Antibody variants against Arabidopsis MKP1

The site on MKP1, a protein tyrosine phosphatase from Arabidopsis thaliana, posed a mixed chemical problem. Acidic side chains lay beside hydrophobic ones and an exposed stretch of backbone, so an antibody Fv had to cover nonpolar surface while compensating polar groups for the water they lost. Every structure and outcome described here was computed, and none rests on a binding measurement.

Target sequence: ECSKVADHIYVGGDAVAKDKSILKNNGITHILNCVGFICPEYFKSDFCYRSLWLQDSPSEDITSILYDVFDYFEDVREQSGRIFVHCCQGVSRSTSLVIAYLMWREGQSFDDAFQYVKSARGIADPNMGFACQLLQCQKRVHA

Starting Fv: VH: EVQLVESGGGLVQPGRSLRLSCTASGFTFGDYAMDWVRQAPGKGLEWVAEIRSKMYQYATYYAESVKGRFTISRDDSKSIVYLQMNSLRTEDTALYYCTRERYFRFYFDYWGKGTTVTVSS VL: DIQMTQSPSSVSASVGDRVTITCRASQSIRNQLNWYQQKPGKAPKLLIYRASSLQSGVPSRFSGSGSGTDFTLTISSLQPEDFASYFCQQGYNTPWTFGGGTKVEME

Modelled complex:
Amino acid sequence: ECSKVADHIYVGGDAVAKDKSILKNNGITHILNCVGFICPEYFKSDFCYRSLWLQDSPSEDITSILYDVFDYFEDVREQSGRIFVHCCQGVSRSTSLVIAYLMWREGQSFDDAFQYVKSARGIADPNMGFACQLLQCQKRVHA
Amino acid sequence: EVQLVESGGGLVQPGRSLRLSCTASGFTFGDYAMDWVRQAPGKGLEWVAEIRSKMYQYATYYAESVKGRFTISRDDSKSIVYLQMNSLRTEDTALYYCTRERYFRFYFDYWGKGTTVTVSS
Amino acid sequence: DIQMTQSPSSVSASVGDRVTITCRASQSIRNQLNWYQQKPGKAPKLLIYRASSLQSGVPSRFSGSGSGTDFTLTISSLQPEDFASYFCQQGYNTPWTFGGGTKVEME
Repeated sequence: ECSKVADHIYVGGDAVAKDKSILKNNGITHILNCVGFICPEYFKSDFCYRSLWLQDSPSEDITSILYDVFDYFEDVREQSGRIFVHCCQGVSRSTSLVIAYLMWREGQSFDDAFQYVKSARGIADPNMGFACQLLQCQKRVHA
Repeated sequence: EVQLVESGGGLVQPGRSLRLSCTASGFTFGDYAMDWVRQAPGKGLEWVAEIRSKMYQYATYYAESVKGRFTISRDDSKSIVYLQMNSLRTEDTALYYCTRERYFRFYFDYWGKGTTVTVSS
Repeated sequence: DIQMTQSPSSVSASVGDRVTITCRASQSIRNQLNWYQQKPGKAPKLLIYRASSLQSGVPSRFSGSGSGTDFTLTISSLQPEDFASYFCQQGYNTPWTFGGGTKVEME
């Protein structure tokens, strides 16, 4: 499933990442591939790709890269683009980045941002390490 | 001031190997992606390889023309990026630049002066 | 791969002239176009990123415009230190590719 989680941000898994028609129908212009070591950039002539190599592990540090990701989400928005953010299943890695973005951009608590993303994508479930990391950085991202 | 100093270039025969080094100073080396870009005599610029920082898992990417033959690596404790070049061909002859990259933006904001690699019999 | 075509390959100009260099991409790269200056015997230097954003320390006589496939670098009033080669580069998708360059030389 391709879930709209903000005006310009969509989330899903590899099944959606492989399906050009779903991506096109949602007006996707940019793709953030969280699992570049596993999933290839399927449609480079149609979409702009950026790749990360994130493990779905509680020990994986995602907070170090958050401001780079936020800046990129903002760049896509300023270009009137739409970004599809994916990992393998669209459950932990991709949703964690979007939750963090909503915390930063909208000033939401982790809990509120998580509930918002979960209401749009019911399978959203950051691993414990990612959830802990986002809770720990909440004051920092709220400026 | 940002400085990038390449070394290790030289004249080698086809099929041989060479290792380039780039020593960085004037910035927090471990926070940046580093690249190699080459320029053949009288020709344009060609991107060769990228290595990302530790926070991006040291991910590496290569131009198709060098994939399988060249290896980019880095030593953050010494602030050095390397390019191991194996099975060199005459078309690898170029001035090799070390560059600093803005990740997710993919532009090269600082360049070294380059080191020359000449591959000929 | 995204091919970048620059024109002209060279231009003869005098100090004070307005110089325009174009770069065309083989597919849309939206605003992901960067410009570099390279003086003889020197390393390239970033001038403009994302089509129109001026790098810190670059004089305001340099400007960039365009989106999609067609991009322009303009030097509004050429100075003696601007005689150099200029390269475009796309940051849209790998492999990162450069244009063939434009040499700006003294008339």

Residues are numbered sequentially along each chain, and binder residues are marked VH or VL. Each design was compared with the baseline, meaning the best variant up to that point.

VH F104Y was predicted to weaken binding greatly and was not kept. In CDR-H3, VH Phe104 had nestled among target Leu32, Arg50, Leu52, Asp68, Val69 and Tyr72. With tyrosine, the Fv could not be placed reliably, so its contacts were unknown. The added hydroxyl probably suited this largely nonpolar pocket poorly.

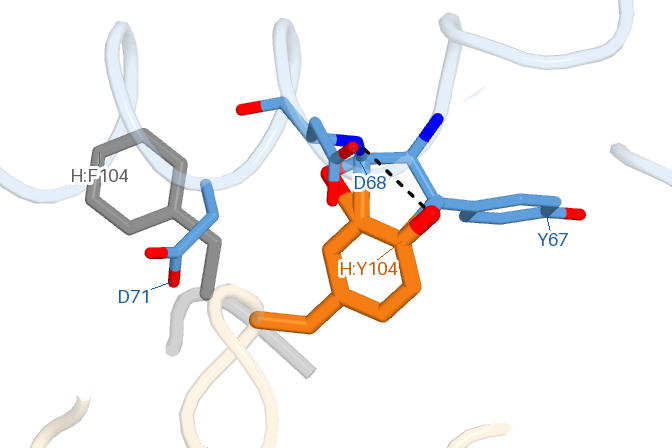
VH F104Y near target Tyr67, Asp68 and Asp71, with the old binder laid onto the new pose, the old side chain gray, the new one orange and target residues blue. Throughout, dashed lines are the polar contacts of just the one model drawn; the description keeps to bonds found in a majority of the models.

VL R50N was predicted to be neutral, leaving the baseline unchanged. The CDR-L2 arginine had formed a salt bridge with target Asp75, whereas the shorter asparagine found no lasting partner. The bridge seemed dispensable, although other contacts also shifted, including a new hydrogen bond from VL Arg30 to target Gln79.

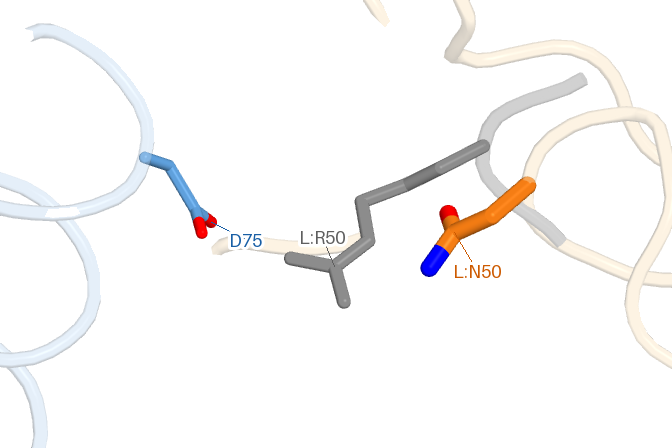
VL R50N with target Asp75.

VH Q57E gave a large predicted loss and was discarded. VH Gln57, in CDR-H2, had rested against target Trp53 and hydrogen-bonded to target Glu60. No trustworthy model of the new complex emerged. Glutamate is similar in size to glutamine but cannot donate that hydrogen bond, and its charge likely repelled Glu60.

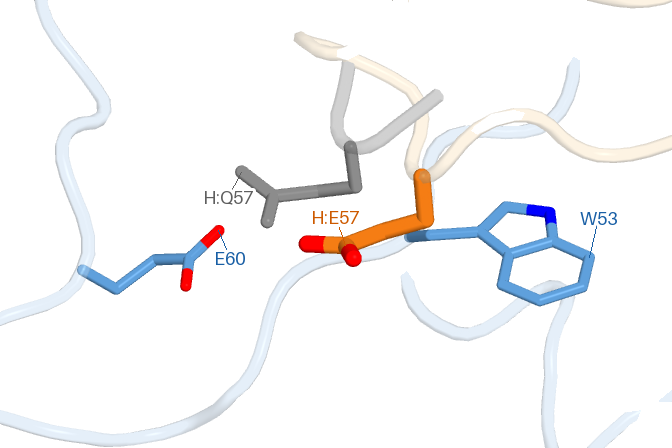
VH Q57E with target Trp53 and Glu60.

VH Q57F with VL R30N was computed to be strongly unfavorable, and the baseline stood. The binding geometry became uncertain, leaving only the old contacts as a guide. Phenylalanine could not replace the glutamine's hydrogen bond to target Glu60. Asparagine may have been too short to imitate VL Arg30, which had lain against target Thr29 and His30 and bonded to the backbone of Gln79. Either mutation, or both, could have been responsible.

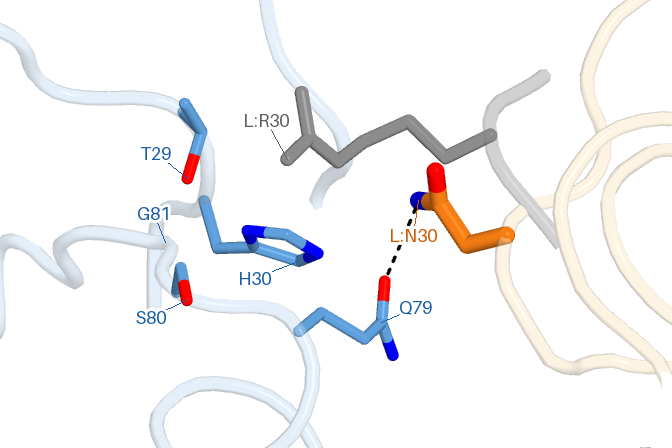
VL R30N with target Thr29, His30 and Gln79.

VH M55A with VH Q57H was predicted to strengthen binding, and the pair entered the baseline. Alanine gave up most of the methionine's packing on target Ser64 and Ile65. Histidine preserved the glutamine's contacts with target Trp53 and Glu60 and added a hydrogen bond to the Trp53 backbone. A flat ring with polar nitrogens plausibly suited these aromatic and acidic neighbors, but neither mutation was tested alone.

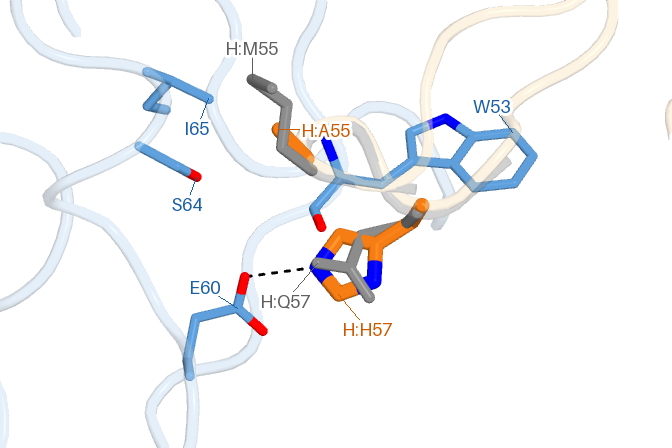
VH Q57H and M55A with target Trp53, Glu60, Ser64 and Ile65.

VH R105F brought a predicted gain and was carried forward. The arginine's salt bridge to target Asp71 gave way to a ring lying against Asp71, Tyr72 and Asp75 on the target helix. Meanwhile, VH Arg102 took up a bridge to Asp71, and VL Gln32 hydrogen-bonded to Asp75. Even an acidic helix offers carbon surface, and the ring apparently exploited it while other residues satisfied the carboxylates.

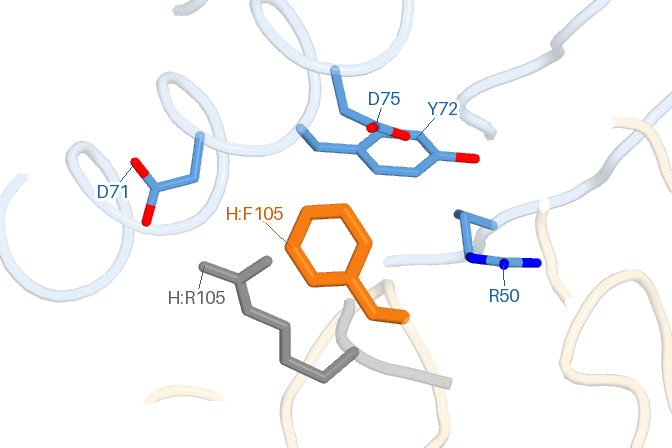
VH R105F with target Arg50, Asp71, Tyr72 and Asp75.

VH F104Y, made on this newer baseline, was predicted to diminish binding, so phenylalanine stayed. Tyrosine kept the backbone hydrogen bond to target Arg50 and the packing on Asp68, Val69 and Tyr72, but traded packing on target Leu32 and Arg50 for Leu52. This suggested that the hydroxyl changed how the ring sat in its pocket. The bridge from VH Arg102 also moved from target Asp71 to Asp68.

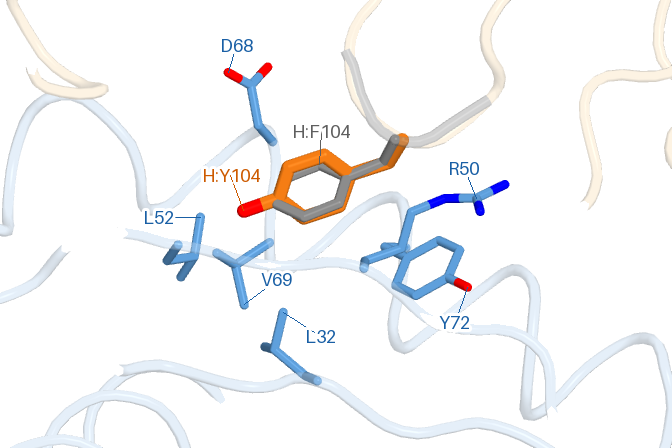
VH F104Y with target Leu32, Arg50, Leu52, Asp68, Val69 and Tyr72.

VH Y103R made no appreciable difference to predicted binding and was not adopted. In this baseline the CDR-H3 tyrosine had no consistent contact, whereas arginine leaned on target Asp68. VH Arg102 gained a bridge to Asp68, but losses elsewhere, including the packing of VH Phe104 on target Arg50, may have offset these additions.

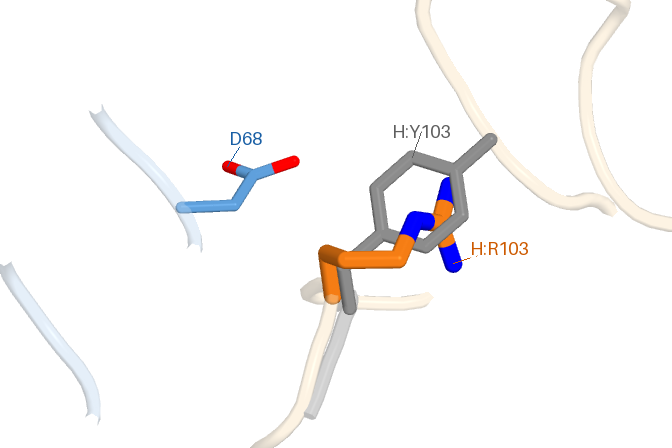
VH Y103R with target Asp68.

VH F106I was predicted to boost binding and joined the baseline. The CDR-H3 phenylalanine had pressed against target Arg50, which isoleucine only grazed. VH Tyr103 now packed there, and VH Arg102 bridged to target Asp68, while VH Tyr61 lost a hydrogen bond to target Trp53. The smaller side chain may have let the loop settle, since its own contacts did not explain the gain.

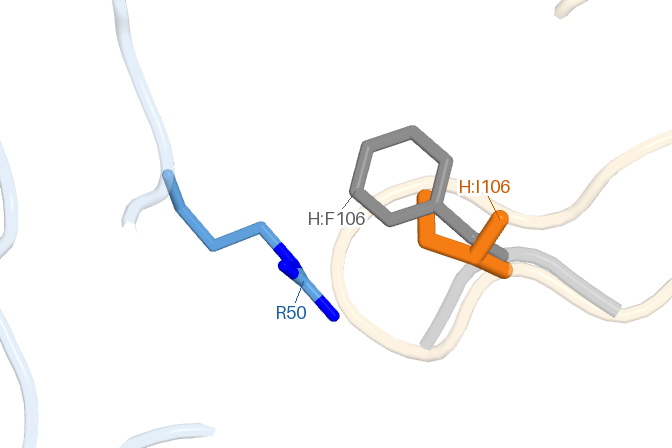
VH F106I with target Arg50.

VL R50M was computed to be neutral and was set aside. Uncharged methionine scarcely reached target Asp75, so the arginine's salt bridge again disappeared at no evident cost. Such a bridge may repay little more than the price of stripping water from its two charges.

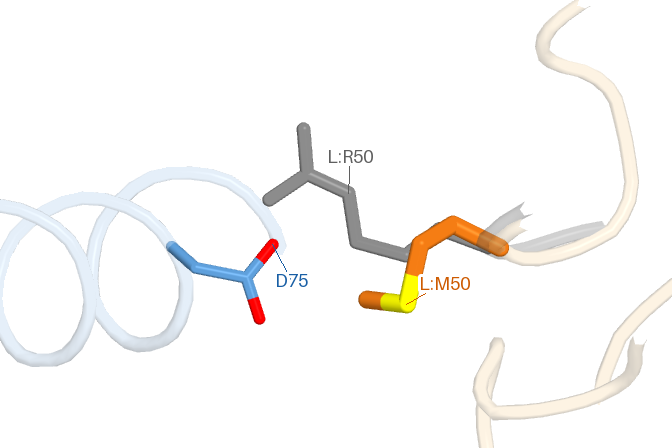
VL R50M with target Asp75.

VL T94Y produced neither a predicted gain nor a loss, and threonine remained. This CDR-L3 residue lost its side-chain hydrogen bond to target Lys44 but kept the one made by its backbone, which may explain the tolerance. The bridge from VH Arg102 to target Asp68 also vanished, suggesting that it was not essential.

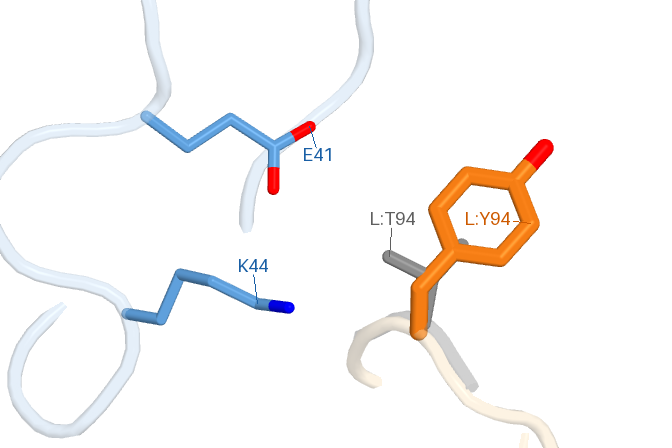
VL T94Y with target Glu41 and Lys44.

VH R52Q with VH H57M was predicted to be deleterious, and both were dropped. VH Arg52 had reached from CDR-H2 to hydrogen-bond with the backbone of target Ser51, whereas glutamine made no stable contact. Methionine packed against target Trp53 and Glu60 but lacked the histidine's hydrogen bonds to both. Losing these polar links probably mattered, although the two mutations' shares could not be separated.

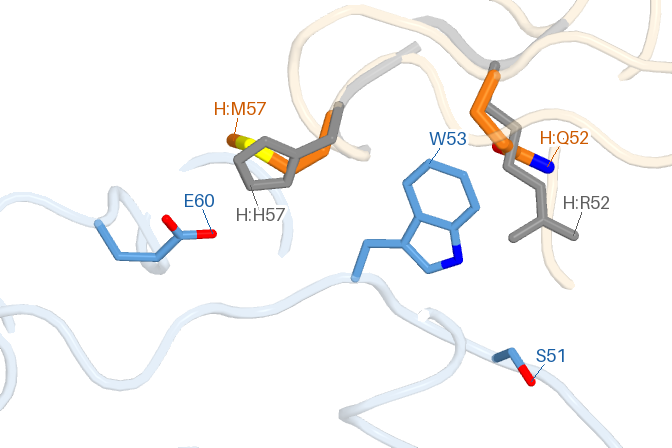
VH H57M and R52Q with target Ser51, Trp53 and Glu60.

VL R50Q left predicted binding about the same, so the baseline held. Glutamine replaced the salt bridge to target Asp75 with a hydrogen bond. Elsewhere, VL Gln27 gained a bond to the backbone of target Lys44, and VL Asn31 lost one to target Gln79.

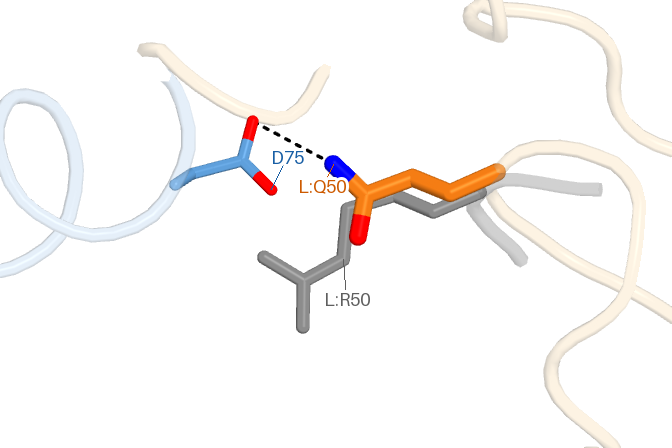
VL R50Q with target Asp75.

VL R50K was predicted to be neutral and was not retained. Lysine conserved both the positive charge and the bridge to target Asp75. Since asparagine, methionine and glutamine had fared similarly, charge appeared to matter little here.

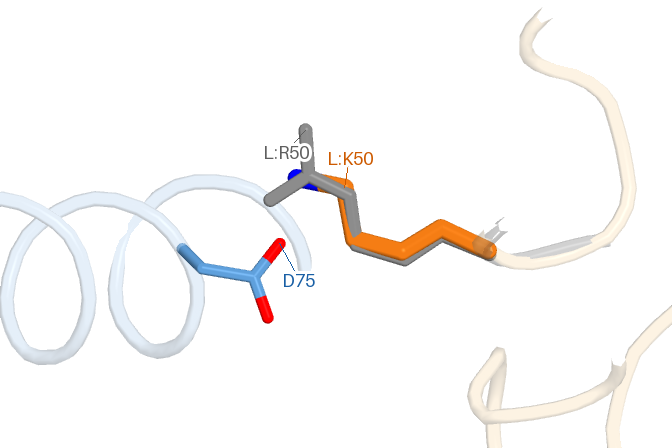
VL R50K with target Asp75.

The best design overall carried VH M55A, Q57H, R105F and F106I with an unchanged VL. It showed a large predicted gain over the start, and its interface was modelled with confidence.

Final Fv: VH: EVQLVESGGGLVQPGRSLRLSCTASGFTFGDYAMDWVRQAPGKGLEWVAEIRSKAYHYATYYAESVKGRFTISRDDSKSIVYLQMNSLRTEDTALYYCTRERYFFIYFDYWGKGTTVTVSS VL: DIQMTQSPSSVSASVGDRVTITCRASQSIRNQLNWYQQKPGKAPKLLIYRASSLQSGVPSRFSGSGSGTDFTLTISSLQPEDFASYFCQQGYNTPWTFGGGTKVEME

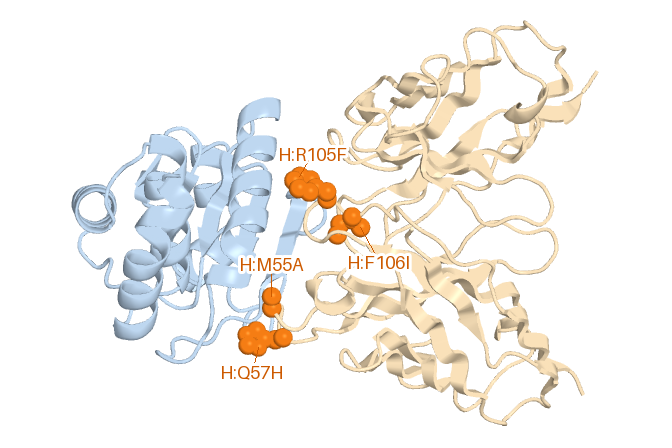
The whole final complex, with the target pale blue, the binder pale orange and the side chains that differ from the start as orange spheres.

Taken together, the predictions favored an aromatic CDR-H3 core, with VH Phe104 in the pocket lined by target Leu32, Leu52, Val69 and Tyr72, VH Phe105 along the acidic helix, and the smaller isoleucine beside them at VH 106. In CDR-H2 they favored a residue at VH 57 able both to pack on target Trp53 and to hydrogen-bond with Glu60, with histidine doing best in the company of VH Ala55. Around this core, VH Tyr56 contacted target Leu52, Ile65 and Asp68, while VH Arg52 and Tyr103 and VL Arg30, Tyr92 and Asn93 bonded to target backbone, though the worth of those individual bonds was not established. VL 50 tolerated every replacement tried, and VL 94 accepted tyrosine. The predictions argued against a hydroxyl on the VH 104 ring, against a negative charge at VH 57 and, with the caution due to paired mutations, against giving up the hydrogen-bonding side chains at VH 52 and 57.